Target, a bacterial VOC family protein: MILGIEHTAIASPDPAALAQWYVDTLGFVINYRGSTAFFVKAPNGTMIEIIPAEGDRGGNTLKTPGLRHLALTVGDFEAALAELRAKNVHFLSEPSESKGNKVVFFTDPEGNILHLLYRATPLA

Starting antibody Fv: VH: EVQLQQSGPELVKPGASVKISCKASGYNFTRYEIHWVKQSHGKSLEWVGYTILLLDYAGYNQKFKSKATLTLDNSSRTAYMELRSLTSEDSAVYYCVRIPIGPNGGYFDYWGQGTTLTVSS VL: DIKMTQSPSSMYASLGERVTITCKASQGIINKVSWFQQKPGKSPKTLIYRASNLEDGVPSRFSGSGSGQDYSLTISSLEYEDMGIYYCLQYYTIRQTFGAGTKLELK

A model of the two together, with the target as the first chain:
Amino acid sequence: MILGIEHTAIASPDPAALAQWYVDTLGFVINYRGSTAFFVKAPNGTMIEIIPAEGDRGGNTLKTPGLRHLALTVGDFEAALAELRAKNVHFLSEPSESKGNKVVFFTDPEGNILHLLYRATPLA
Amino acid sequence: EVQLQQSGPELVKPGASVKISCKASGYNFTRYEIHWVKQSHGKSLEWVGYTILLLDYAGYNQKFKSKATLTLDNSSRTAYMELRSLTSEDSAVYYCVRIPIGPNGGYFDYWGQGTTLTVSS
Amino acid sequence: DIKMTQSPSSMYASLGERVTITCKASQGIINKVSWFQQKPGKSPKTLIYRASNLEDGVPSRFSGSGSGQDYSLTISSLEYEDMGIYYCLQYYTIRQTFGAGTKLELK
């Protein structure tokens, strides 16, 4: 019986620096420190594993086949957006809104695609 | 070794279309955006829009939304700007410019050499 | 749109003189300002990003400062090759907007 997604993983050329960015910028906490790998935990308990990268970065566009982006849930979209702007986050798009759902795309320091997500009505 | 090589000058008649190319080399194309800037009369600068490979997306200044089409060909590392229904007001120098993606990016760090467009009857 | 008001529109200066050019944004832009130089018939060259950071290869006589809405570019000791037009721009939004430029001429 599958209970859920415990974590996703990002391969990074500098796992410690990337983990710290998720702490400092997104408010995650490092809840595991290995010799080469880290886990960072969001306030709602979901996690990202950050492991050492090998080889060259392949395609990482939004539509490249494979795992693509992370959607980050927020309670107050405008406050989160303002906070990220103050922290020099690189935005890829202007904020958009459709039917009470708000989205804005940005990257972490390594170019991994993220977006904020506010849903006025959660998906059932 | 970073280069943004734009196509050569264009002399065209009103009503025609033109496609200006911007070939990128010497850097990781996925780490940058390509933006386009119009310079009128050697002075006035206007942001036209951008292409971003990460989102497979083009965004536009509303003023240019019906005038310009911006595309990107990753395999040739080339950005394109097509300008249509040309008038004398479209006569300008057009630059492609790259923007680094990341926390220390967002600004124009390298400018192409420019493409002069002259629309003359 | 965030308006960038650049002053002066032109100026004359002597070799060795300290030169300051200013830009005022119509709102706070959290140091998301860049300065670039354009010499006659040439493409622009970026000098400064994030208000005060010098782009690689730019001489140390160039500096940037400011915060909030008020920013400036300073040339500590003017050299002959510094003649041209200087622009500020804001990149707080993806749609970037530009100052009108400052033409710097030898006195």

The site was mostly loop, taking in target residues 57 to 63 and 90 to 94, with strand residues Phe105, Thr107 and Ile113 alongside. Heavy CDR-H2 and CDR-H3 gathered around target Leu92, while the light chain reached toward Arg85 and Asn88. Below, binder residues are marked heavy or light, and all others are the target's. Numbering is sequential along each chain. All structures and binding outcomes here were predicted by computer, not measured.

Trial 1 changed heavy arginine 31 to tryptophan and heavy isoleucine 52 to valine, which the model suggested tightened binding. Heavy Arg31 had sat near the like-charged Arg57, whereas tryptophan lay against Arg57, Glu110 and Gly111. Heavy Val52 only grazed Leu92, and CDR-H3 traded contacts with His90 and Thr107 for others at Trp21, Asn88 and Asp108. Relief of charge repulsion may have helped, but neither replacement was isolated. The pair became the incumbent, the best design so far.

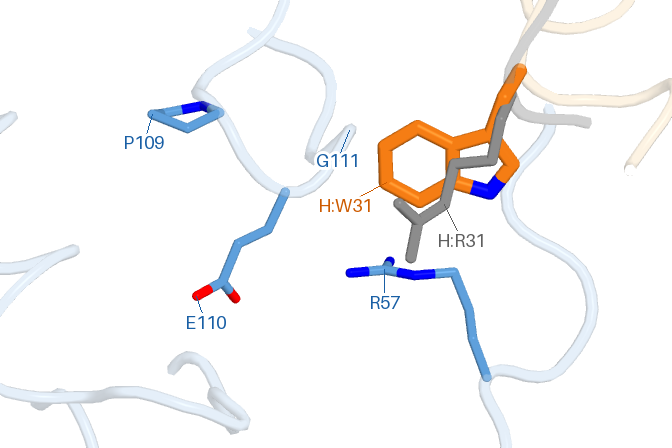
Heavy arginine 31 to tryptophan near Arg57, Glu110 and Gly111, with the old side chain gray, the new orange and target residues blue. Here and below, any dashes link polar atoms that lie close in one sampled model; the text goes by what most predictions agree on, which may be fewer bonds.

Trial 2 took heavy threonine 30 to valine, heavy proline 103 to arginine and light tyrosine 92 to phenylalanine, and the predicted result was improved binding. Heavy Val30 met Gly59, where threonine had made no steady contact. Heavy Arg103 kept proline's contact with Pro109 but gave up Trp21 and Asp108, and light Phe92 stayed against Arg85. Credit could not be divided, and all three were carried forward.

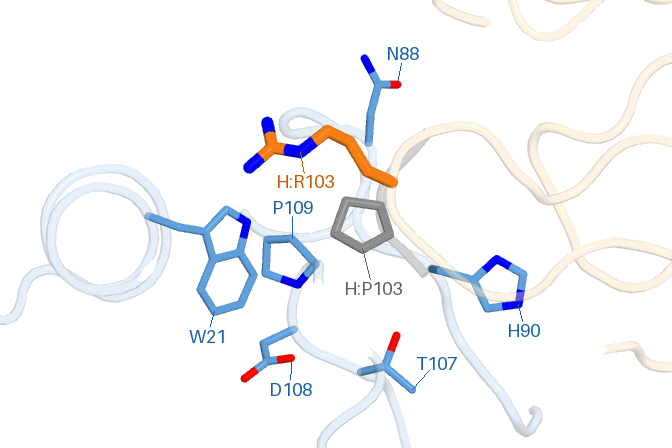
Heavy proline 103 to arginine, with Trp21, Asp108 and Pro109.

Trial 3, with heavy leucine 54 to histidine, heavy tyrosine 57 to methionine and heavy glycine 102 to arginine, modelled as a seemingly weaker binder. Heavy His54 kept the backbone hydrogen bond to Leu62 but lost Leu92, and heavy Met57 scarcely reached Ser93, where tyrosine had rested. Heavy Arg102 found Glu110 and Gly111, while heavy Arg103 left Pro109. Poorer packing around Leu92 and Ser93 plausibly contributed.

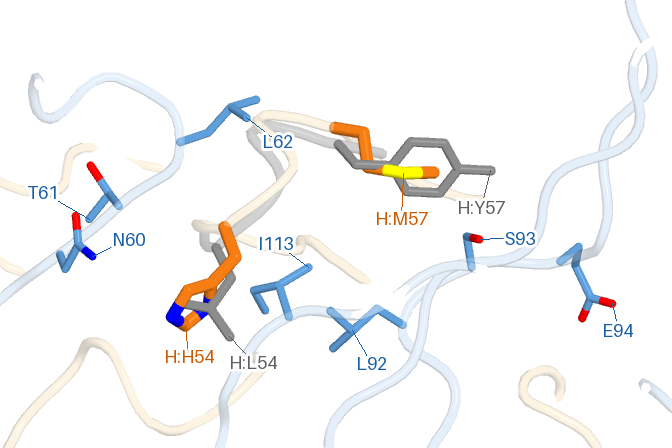
Heavy leucine 54 to histidine and tyrosine 57 to methionine, with Leu62, Leu92, Ser93 and Ile113.

Trial 4 changed heavy tryptophan 31 to arginine and heavy glutamate 33 to glutamine, and was predicted to bind worse than the incumbent. Arginine brought positive charge back beside Arg57 and lost Gly111. Glutamine failed to keep glutamate's hydrogen bond to His90, perhaps because a neutral amide is a weaker acceptor than a carboxylate. Either could have mattered.

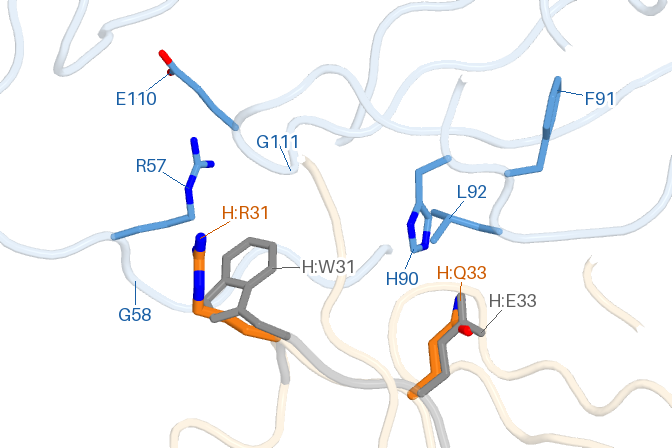
Heavy tryptophan 31 to arginine and glutamate 33 to glutamine, with Arg57, His90 and Gly111.

Trial 5 paired heavy tryptophan 31 to arginine with heavy arginine 103 to isoleucine, giving the target a looser predicted partner. Heavy Arg31 again neared Arg57, though it hydrogen bonded to the backbone of Pro109 and Glu110. Heavy Ile103 lost the Pro109 contact, and the light chain lost packing at Ala86, Asn88 and Phe91 while gaining Glu94. No single cause stood out.

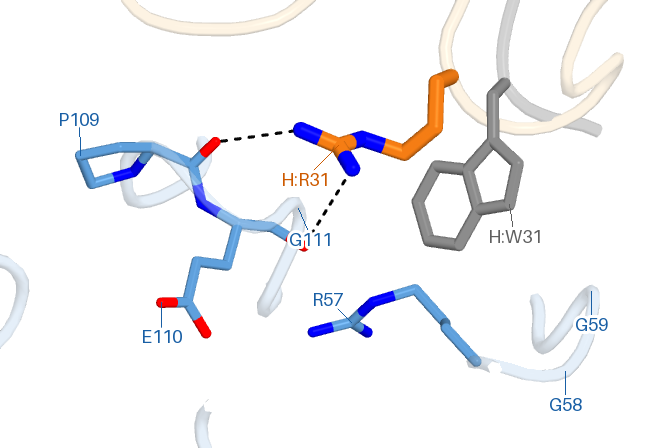
Heavy tryptophan 31 to arginine, with Arg57, Pro109, Glu110 and Gly111.

Trial 6 changed heavy leucine 53 to tyrosine, and the modelled binder appeared to hold less tightly. Leucine had nestled against Thr61, which tyrosine hardly touched. A flat, rigid ring probably fitted this loop less well than a branched aliphatic side chain.

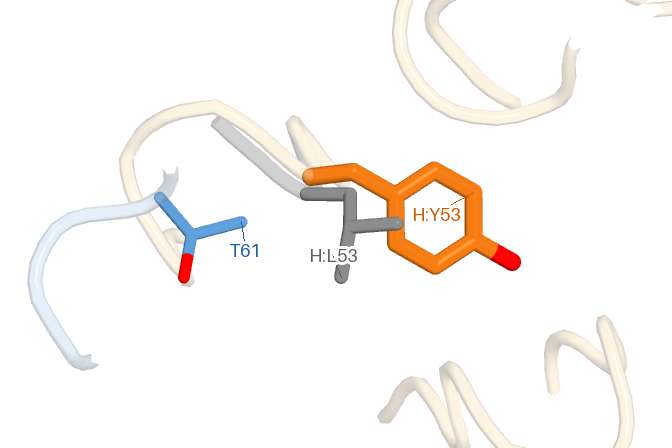
Heavy leucine 53 to tyrosine beside Thr61.

In trial 7, the modelled complex suggested that heavy arginine 103 to tyrosine loosened binding. Both side chains lay against Pro109, but heavy Ile101 lost its contact with His90. The cost may therefore have come from a shift elsewhere in CDR-H3, or from losing a positive charge near the acidic Asp108 and Glu110.

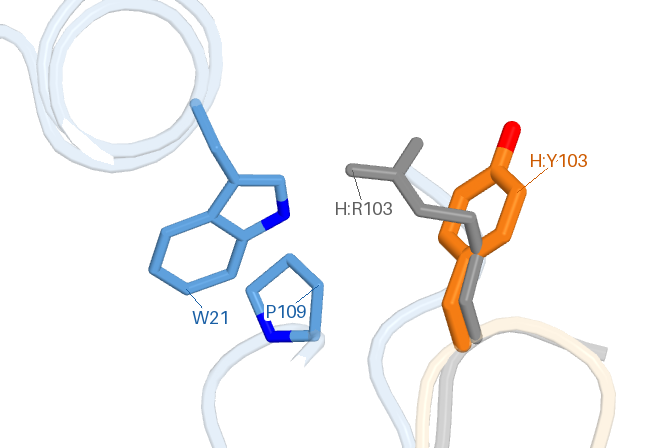
Heavy arginine 103 to tyrosine, with Trp21 and Pro109.

Trial 8 combined heavy tryptophan 31 to arginine with light lysine 32 to glutamine, for a predicted improvement in binding. Despite the like charge, heavy Arg31 kept tryptophan's contacts with Arg57 and Gly111 and added a hydrogen bond to the Gly111 backbone. Heavy Asn28 gained one to the Arg57 backbone. Light Gln32 met Asn88 as lysine had, so its contacts revealed no advantage. Both replacements were kept. Heavy Arg31 had now appeared in both losses and a gain, so its worth seemingly depended on the accompanying changes.

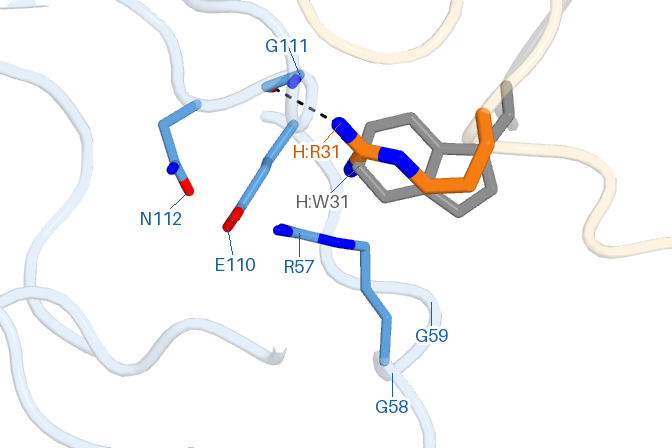
Heavy tryptophan 31 to arginine, with Arg57, Glu110 and Gly111.

Trial 9, heavy valine 30 to threonine, came out of the model as a weaker binder. Both residues touched Gly59, and heavy Arg31 even gained a hydrogen bond to the Glu110 backbone, so the contacts did not explain the loss. Since the two are nearly the same shape, this spot may prefer a methyl to a hydroxyl that must shed water.

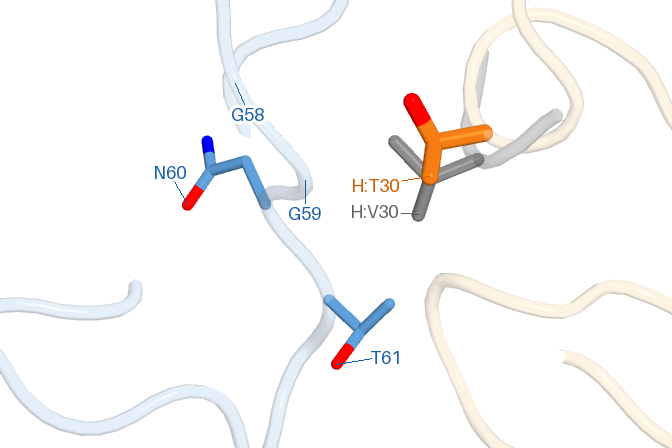
Heavy valine 30 to threonine beside Gly59 and Thr61.

Trial 10 changed heavy leucine 55 to isoleucine and, according to the prediction, bound better than the incumbent. Isoleucine kept leucine's contacts with Leu92, Phe105 and Ile113 and also reached Leu62, while heavy Tyr57 gained a hydrogen bond to the Glu94 backbone. Moving the branch point apparently filled this hydrophobic patch better. This became the incumbent.

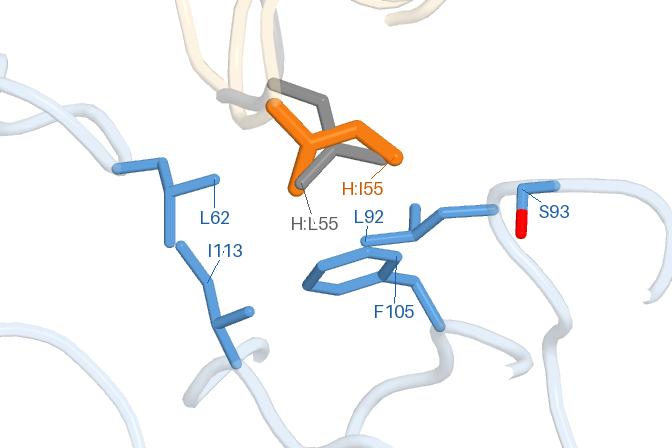
Heavy leucine 55 to isoleucine among Leu62, Leu92, Phe105 and Ile113.

Trial 11 introduced heavy glutamate 33 to methionine, light isoleucine 30 to serine and light threonine 93 to glutamate, making a looser partner in the prediction. Methionine exchanged the His90 hydrogen bond for contact with Leu92. Light Ser30 only brushed Ala86 and Asn88, where isoleucine had sat snugly, and light position 93 had no steady contact either way. Either the lost bond or the lost packing could have been responsible.

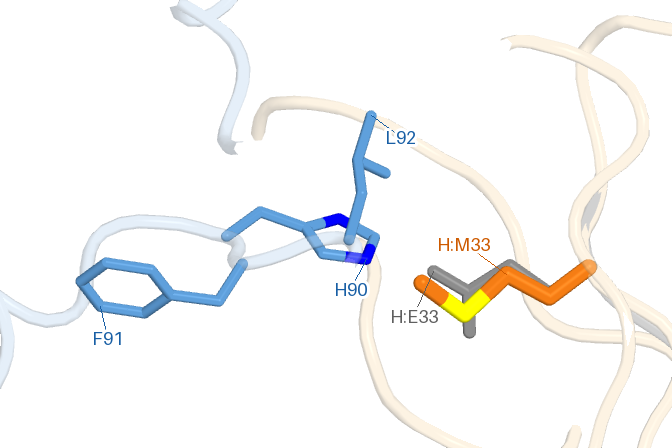
Heavy glutamate 33 to methionine, with His90, Phe91 and Leu92.

With heavy isoleucine 99 to valine and light threonine 93 to glutamate, trial 12 appeared in the model to bind about as tightly as before. Heavy Ile99 had only skimmed His90, and neither new residue made steady contact. A backbone hydrogen bond from heavy Gly102 to His90 disappeared without evident cost. The incumbent stayed.

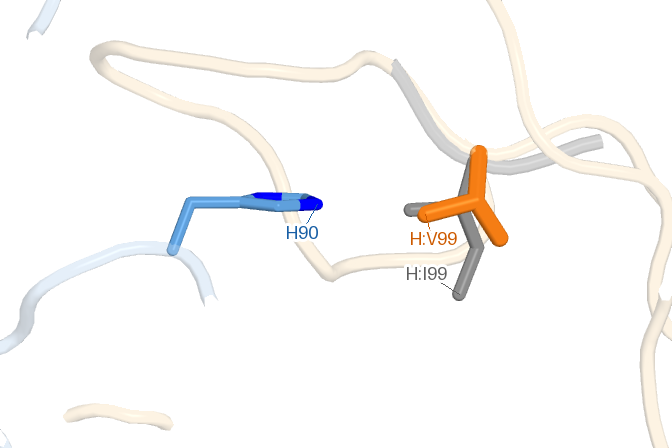
Heavy isoleucine 99 to valine near His90.

In trial 13, heavy asparagine 104 to aspartate with light isoleucine 30 to serine left predicted binding essentially unchanged. Heavy position 104 had no steady contact in either form. Light Ser30 swapped packing at Ala86 and Asn88 for a backbone hydrogen bond to Asn88, possibly an even trade. The salt bridge between heavy Asp56 and Lys63 also went. Neither replacement was kept.

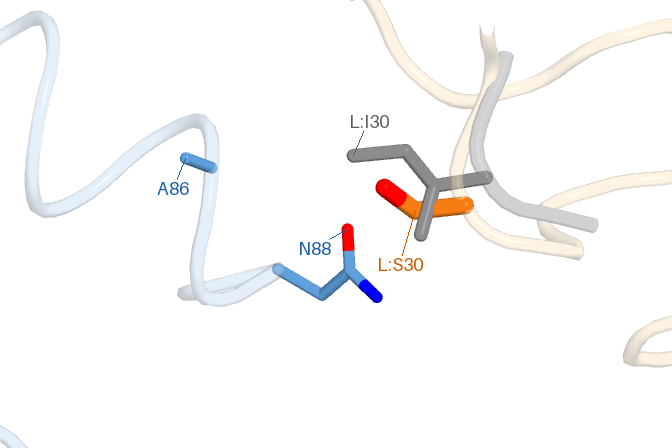
Light isoleucine 30 to serine, with Ala86 and Asn88.

Trial 14 made heavy glutamate 33 to methionine alone, and the predicted result was a loss of binding. Methionine again touched Leu92 instead of bonding to His90, and heavy Tyr57 lost its bond to Glu94. This replacement could thus account for trial 11. As glutamine had also dropped the His90 bond, the carboxylate was probably what this position needed.

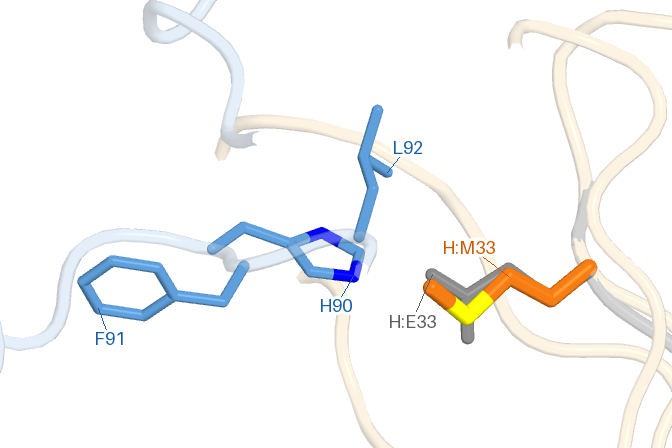
Heavy glutamate 33 to methionine, with His90, Phe91 and Leu92.

The best design overall came from trial 10, with a confidently modelled interface and far better predicted binding than the start. It carried the new heavy Val30, Val52, Ile55 and Arg103 and light Gln32 and Phe92: VH: EVQLQQSGPELVKPGASVKISCKASGYNFVRYEIHWVKQSHGKSLEWVGYTVLLIDYAGYNQKFKSKATLTLDNSSRTAYMELRSLTSEDSAVYYCVRIPIGRNGGYFDYWGQGTTLTVSS VL: DIKMTQSPSSMYASLGERVTITCKASQGIINQVSWFQQKPGKSPKTLIYRASNLEDGVPSRFSGSGSGQDYSLTISSLEYEDMGIYYCLQYFTIRQTFGAGTKLELK

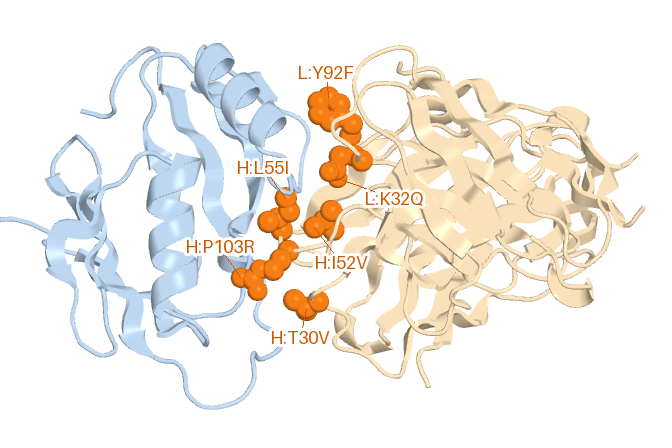
The final complex, with target pale blue, binder pale orange and side chains that differ from the start as orange spheres.

The predictions favored branched hydrophobic side chains against this target: isoleucine at heavy 55 for the patch of Leu62, Leu92, Phe105 and Ile113, leucine at heavy 53 by Thr61, and valine at heavy 30 by Gly59. They also favored glutamate at heavy 33 for His90 and arginine at heavy 103 by Pro109. Heavy Leu54, Tyr57 and Gly102 and light Gln32 looked worth keeping, though only on evidence from combined changes. Heavy 31 took tryptophan or arginine depending on context, while heavy 99 and 104 and light 30 and 93 seemed tolerant. The predictions argued against tyrosine at heavy 53 or 103, threonine at heavy 30, and giving up the His90 hydrogen bond at heavy 33 for extra hydrophobic contact.